Student: A phenylalanine near the N-terminus marks this site on our target, large ribosomal subunit protein uL23.

The target sequence is: MDAFDVIKTPIVSEKTMKLIEEENRLVFYVERKATKEDIKEAIKQLFNAEVAEVNTNITPKGQKKAYIKLKDEYNAGEVAASLGIY

The starting minibinder, 94 residues long, is: SKEKYEYFKYIQYLYKEVEKKKNELKAKAGDSSKMNKLVKMIEGVLAYAKGEIKELKKAFDKYGTVDDAGVDTMAQVAALLNFALILLDKELAQ

In silico complex, binder last:
Amino acid sequence: MDAFDVIKTPIVSEKTMKLIEEENRLVFYVERKATKEDIKEAIKQLFNAEVAEVNTNITPKGQKKAYIKLKDEYNAGEVAASLGIY
Amino acid sequence: SKEKYEYFKYIQYLYKEVEKKKNELKAKAGDSSKMNKLVKMIEGVLAYAKGEIKELKKAFDKYGTVDDAGVDTMAQVAALLNFALILLDKELAQ
Repeated sequence: MDAFDVIKTPIVSEKTMKLIEEENRLVFYVERKATKEDIKEAIKQLFNAEVAEVNTNITPKGQKKAYIKLKDEYNAGEVAASLGIY
Repeated sequence: SKEKYEYFKYIQYLYKEVEKKKNELKAKAGDSSKMNKLVKMIEGVLAYAKGEIKELKKAFDKYGTVDDAGVDTMAQVAALLNFALILLDKELAQ
């Protein structure tokens, strides 16, 4: 599964910015069928970052949300900066 | 404010860069299933971004600024467009 088939949309809000800064955690909408391992591999391919943990849930609209904590060696703020998030 | 307007101009620049690189990939794609799938995805991103840029422009033209919801919209659009550039750059580099 290609990385762009797995990772769909970055989610940007005040809440997700706090997760980036305080928890080293990114938030994306992802493919409904994507496994946590698919998500880890996609993040490594797209951002050259290794993932410590993935938590997922399904929103009321049926979209799969992934909360992606990067390993301590990596900085979610740097990924956010590459996405132009201020 | 002046900073919000500069960020809006940055988003319009990103839109044009994504469109340019999407056209380059489309011209290069031929029968490649992967490249054509990416082009289609990016066209969807551009369509969404175009709509949001149009509404943001109306707000700047009418009020000289945007509210907090408008700032959130700009950040989301910027993130999508930069994400599109990352994907396009990786594919075009091959």

How do they meet?

Tutor: All structures and outcomes here are computed, so they are plausible but unmeasured. That phenylalanine, target F4, lies against binder K34, K37 and L38 from helix 2 and L87 from helix 3, with the acidic target residues D2 and D5 beside it. Binder helix 3 supplies most other contacts, setting F83 among target I7, P10, L46, F47 and L83. Each design alters the best binder so far, which we call the template.

Student: What does A78Y do in helix 3?

Tutor: The modelled interface deteriorates sharply. The alanine only grazes target L83 and G84, and with tyrosine the binder has no reliable placement. There may be too little room for a ring.

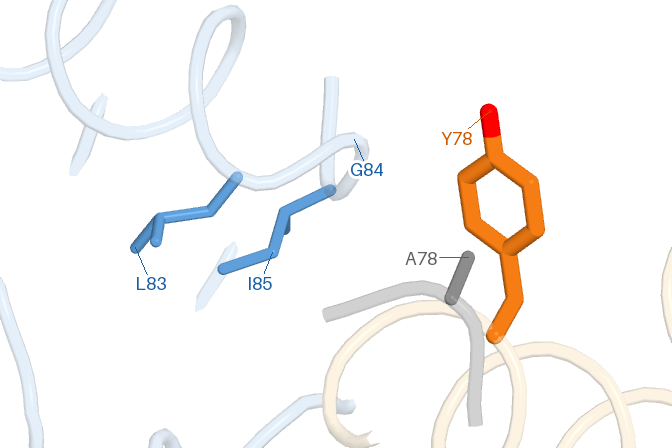
A78Y near target L83, G84 and I85, with the old side chain gray, the new one orange and target residues blue. The close-ups each come from a single predicted structure, whose polar contacts are dashed; only those that persist from model to model count as bonds in the text.

Student: And A79Q, next door?

Tutor: Again the modelled interface deteriorates greatly. A79 rests against target P10 and I85, whereas the glutamine design cannot be positioned with confidence. This snug, nonpolar spot probably suits a small side chain.

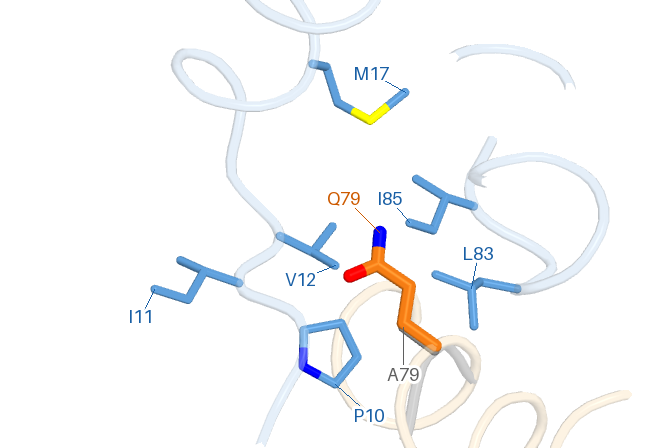
A79Q laid onto the template's pose, near target P10, V12, L83 and I85.

Student: What about K37R in helix 2?

Tutor: The modelled interface improves, and R37 enters the template. Lysine touches target F4 and forms a salt bridge with D5. Arginine pairs with both target D2 and D5, and binder K34 gains a bridge to D2 as well. Arginine's broad charged group seems suited to spanning neighbouring acids.

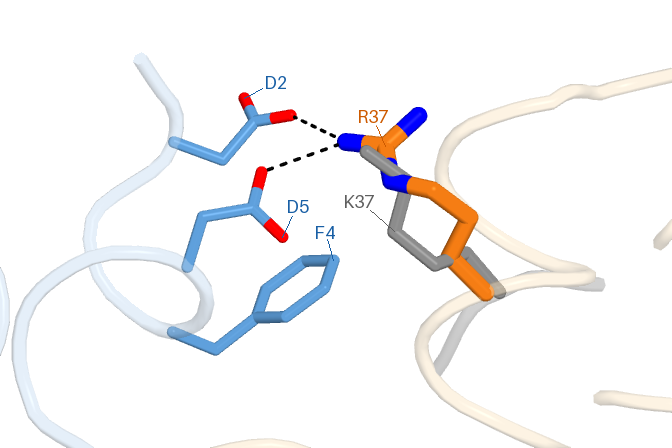
K37R beside target D2, F4 and D5.

Student: One turn along, how does M41K fare?

Tutor: It improves the modelled interface and is carried forward. Methionine merely brushes target F4, I7 and K8, while lysine hydrogen bonds to the K8 backbone. Similar reach with a donor at the tip is the likely advantage.

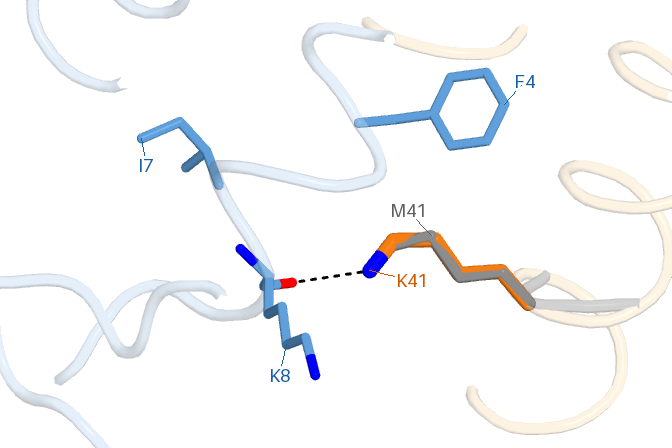
M41K with target F4, I7 and K8.

Student: Suppose helix 3 takes Q76M, L80A and N82L together.

Tutor: The modelled interface deteriorates. Binder Q76 loses its hydrogen bonds to the backbone of target P10 and V12, binder N82 loses its bond to the target L83 backbone, and alanine scarcely reaches target T9, where leucine rested. Nonpolar side chains cannot replace those bonds, which may explain the result, though no substitution is isolated.

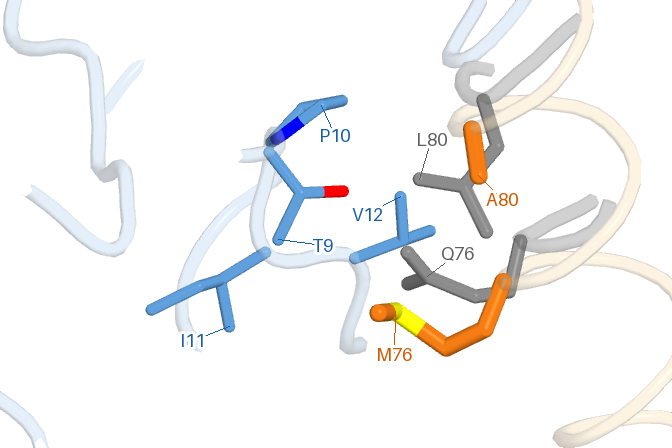
Q76M and L80A along target T9, P10, I11 and V12.

Student: What happens with Y7R in helix 1?

Tutor: The modelled interface is essentially unchanged, so the template keeps Y7. Tyrosine hydrogen bonds to the backbone of target G84, while arginine only skims target G84, I85 and Y86. That bond appears dispensable.

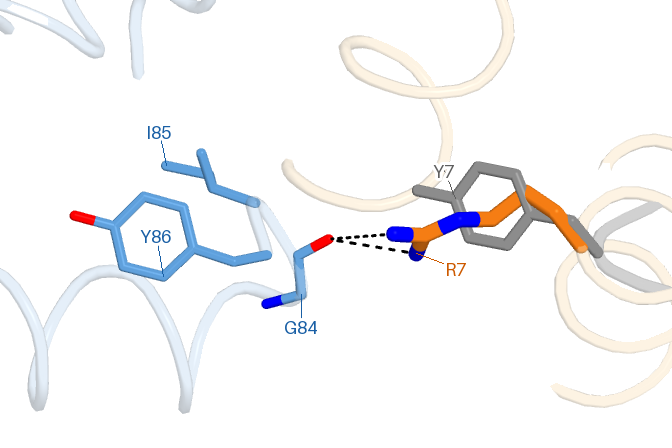
Y7R near target G84, I85 and Y86.

Student: And L87Y in helix 3?

Tutor: The modelled interface deteriorates badly. Leucine contacts target F4 and L46. Tyrosine keeps both and adds hydrogen bonds to the backbone of target A3 and I7, but binder K41 loses its bond to target K8, and binder K34 its packing against D2. The larger ring may disturb the neighbouring fit.

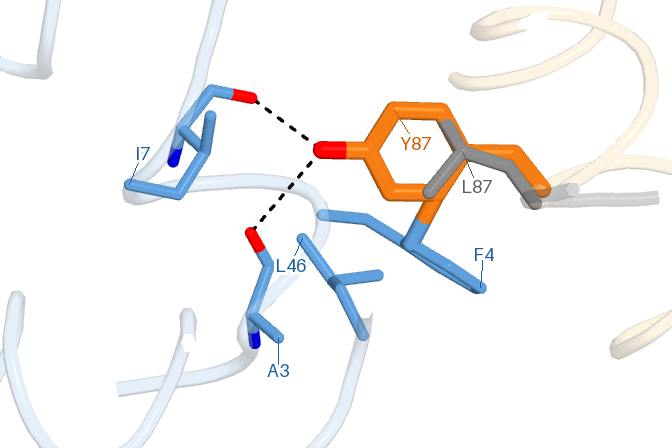
L87Y among target A3, F4, I7 and L46.

Student: Back in helix 2, what does L38Q do?

Tutor: It makes the modelled interface deteriorate steeply. Glutamine still meets target F4, as leucine does, but binder K34 stops packing there and R37 loses its bridge to target D2. Although binder K41 gains backbone bonds, a polar amide is probably a poor cover for the aromatic ring.

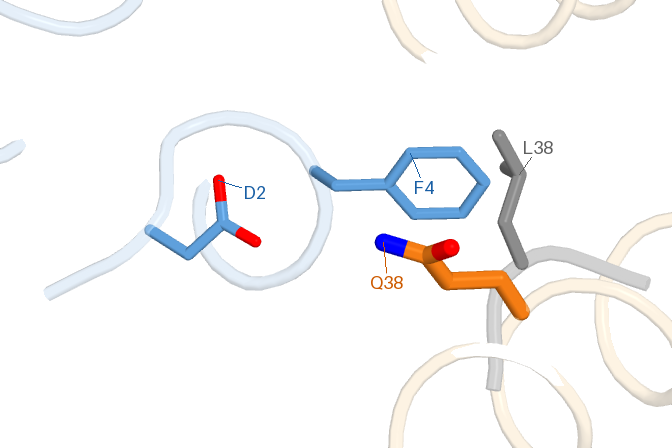
L38Q beside target D2 and F4.

Student: How about N82D in helix 3?

Tutor: The modelled interface deteriorates severely. Both side chains lie against target L83, but the backbone hydrogen bond shifts from target L83 to G84. Asparagine can donate to a carbonyl and charged aspartate cannot, which may matter more than their similar shapes.

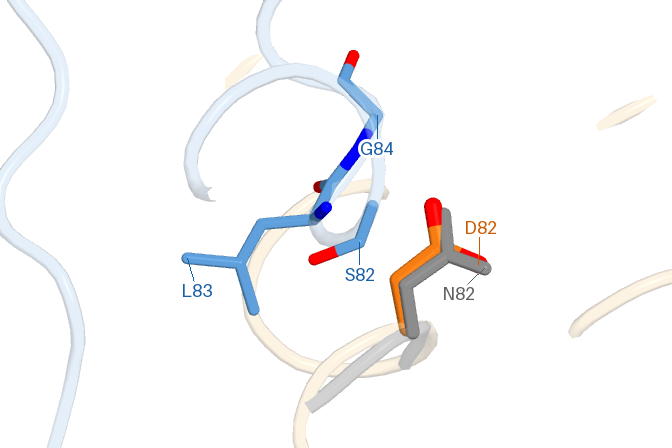
N82D with target S82, L83 and G84.

Student: What follows from K41D?

Tutor: A large deterioration of the modelled interface. Lysine's bond to the target K8 backbone disappears, aspartate finds no lasting contact, and binder R37 loses its bridge to target D2. A short acid presumably lacks both the reach and the donor needed here.

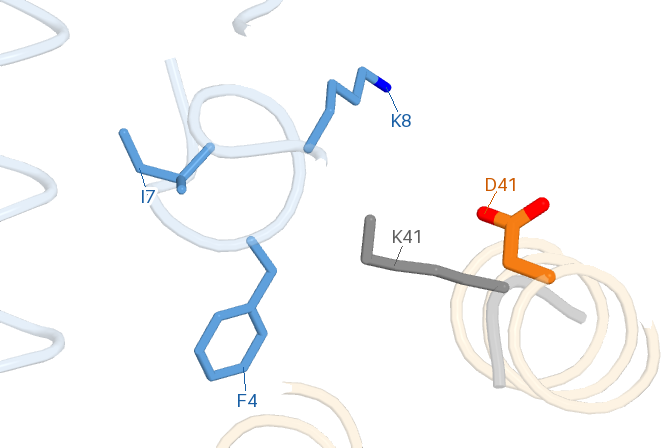
K41D near target F4, I7 and K8.

Student: And L80E in helix 3?

Tutor: The modelled interface improves, so E80 joins the template. Leucine touches target T9, while glutamate lies along both T9 and P10, and binder K41 gains contact with target F4. The broader packing may help, but no salt bridge appears, so the contacts leave the role of the charge unexplained.

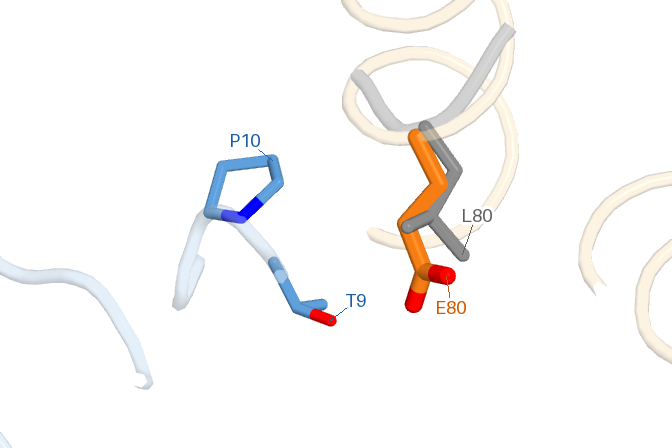
L80E alongside target T9 and P10.

Student: What if L38S, A78W and A79V are combined?

Tutor: The modelled interface deteriorates drastically, with no dependable pose. In the template, L38 covers target F4, A78 grazes target L83, and A79 fits against target P10 and I85. Lost nonpolar cover and added bulk could both contribute.

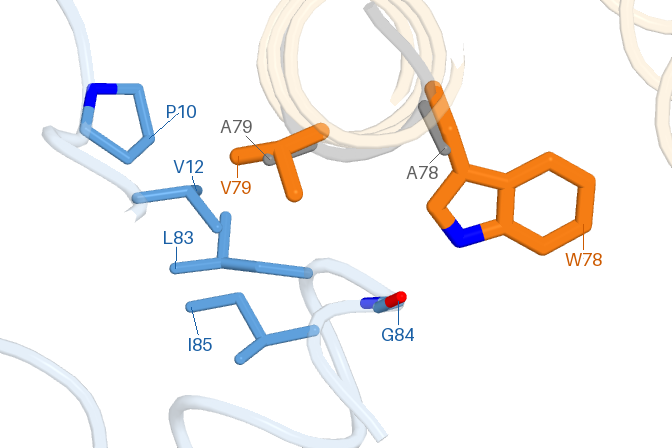
A79V and A78W near target P10, L83, G84 and I85.

Student: And L38Q with K41A and F83V?

Tutor: Here too the modelled interface deteriorates greatly. Glutamine still touches target F4, but alanine gives up lysine's contacts with target F4 and K8. Valine keeps target P10 and L83 while losing I7, L46 and F47. It probably underfills the pocket, although L38Q is already very damaging alone.

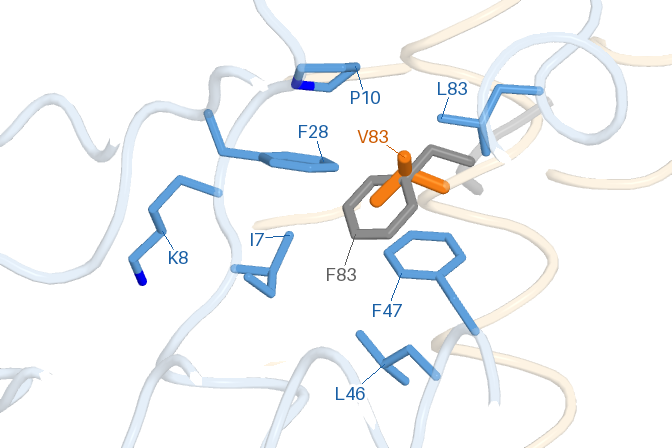
F83V among target I7, P10, L46, F47 and L83.

Student: How does a design with R37H, K41E and Q76I do?

Tutor: Its modelled interface deteriorates heavily, and its placement is uncertain. The original residues bridge to target D2 and D5 and bond to the backbone of target K8, P10 and V12. The replacements seem ill suited to those roles, but their effects cannot be separated.

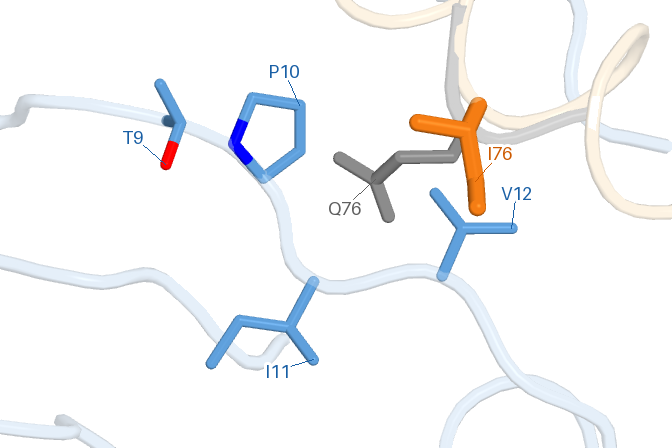
Q76I beside target T9, P10, I11 and V12.

Student: What about R37M, K41I and A79V?

Tutor: The modelled interface deteriorates sharply, leaving no trustworthy pose. Nonpolar residues cannot reproduce R37's bridges to target D2 and D5 or K41's bond to target K8, and valine may crowd target P10 and I85. Any of these could be responsible.

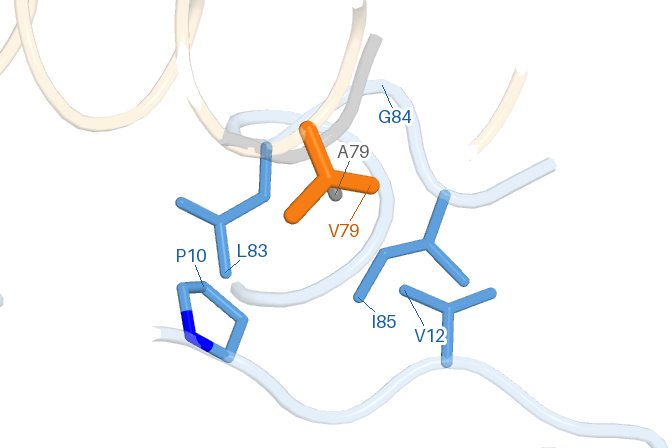
A79V with target P10, V12, L83 and I85.

Student: Toward the end of helix 3, what does K90M do?

Tutor: The modelled interface holds about level, and the template stays. Methionine keeps lysine's packing against target L46 but drops its hydrogen bond to the target Q45 backbone, suggesting that the charged tip adds little.

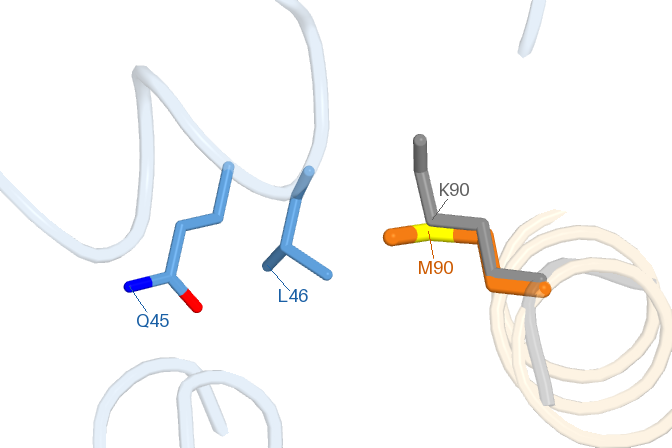
K90M next to target Q45 and L46.

Student: And R37P?

Tutor: The modelled interface deteriorates by a wide margin. Proline still touches target F4, but the bridges to target D2 and D5 vanish, and binder K34 and K41 stop packing against F4. Lacking a backbone amide hydrogen, proline may also distort helix 2.

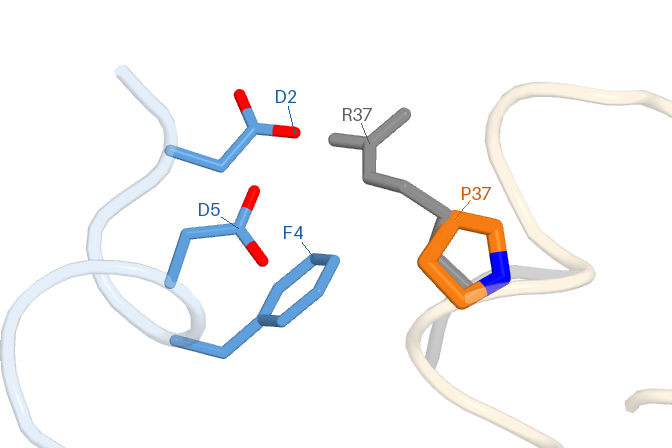
R37P beside target D2, F4 and D5.

Student: What comes of A78V, F83Y and K90I together?

Tutor: The modelled interface improves, and all three enter the template. Valine settles against target G84, where alanine only brushed neighbouring L83. Tyrosine keeps phenylalanine's pocket contacts and adds a hydrogen bond to the target I7 backbone. Isoleucine retains contact with target L46 without lysine's bond to Q45. This design alone cannot apportion the credit.

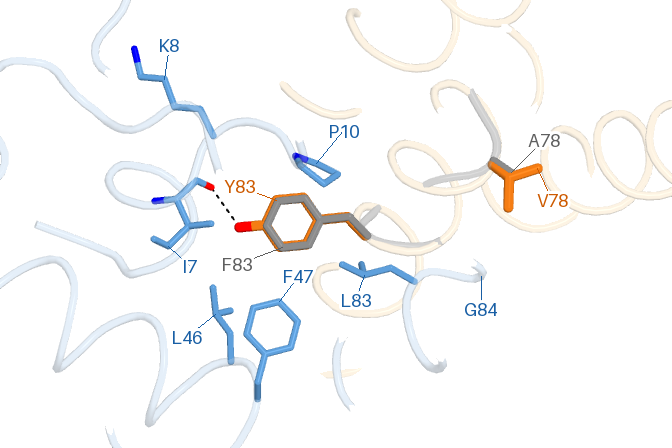
F83Y and A78V with target I7, P10, L46, F47, L83 and G84.

Student: What does the reversal Y83F do by itself?

Tutor: It leaves the modelled interface about the same, so Y83 stays. Phenylalanine loses the bond to target I7 but contacts the same pocket. The hydroxyl thus seems optional, and the preceding gain probably owes more to V78, I90 or both.

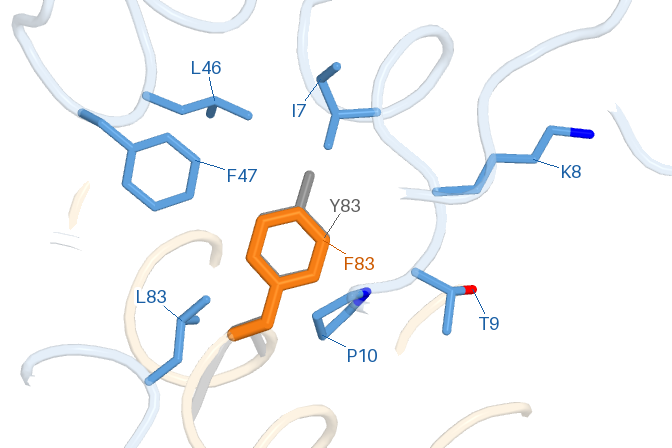
Y83F among target I7, P10, L46, F47 and L83.

Student: Which design is best overall?

Tutor: The one carrying K37R, M41K, A78V, L80E, F83Y and K90I. Its modelled interface improves greatly on the start and is predicted with confidence.

Its sequence is: SKEKYEYFKYIQYLYKEVEKKKNELKAKAGDSSKMNRLVKKIEGVLAYAKGEIKELKKAFDKYGTVDDAGVDTMAQVVAELNYALILLDIELAQ

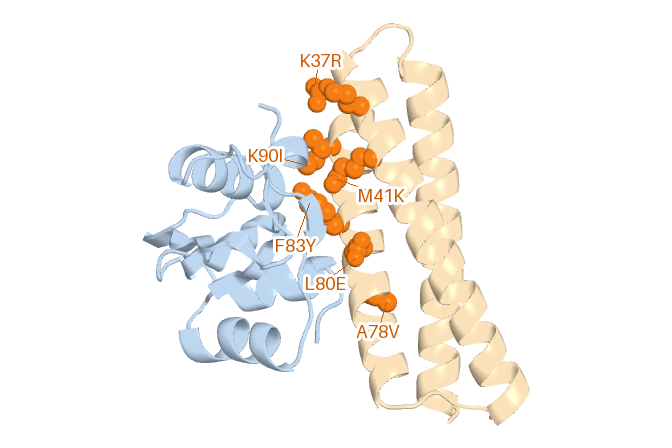
The final complex, with the target pale blue, the binder pale orange and side chains that differ from the start as orange spheres.

Student: So what does this target want from a binder?

Tutor: Around target F4, the predictions favor leucines at binder positions 38 and 87, bordered by long basic side chains: K34 and R37 for target D2 and D5, and K41 for the target K8 backbone. They favor an aromatic ring, phenylalanine or tyrosine, at binder position 83 to fill the nonpolar pocket, alanine at 79 against target P10, and glutamate at 80 along target T9 and P10. The amides of binder Q76 and N82 suit the target's backbone, though only N82 is varied alone. Valine fits at binder position 78, while 7 and 90 appear more tolerant.

They disfavor proline at binder position 37, glutamine at 38 or 79, aspartate at 41 or 82, and tyrosine at 78 or 87. An added hydrogen bond is not expected to help if it costs the surrounding fit.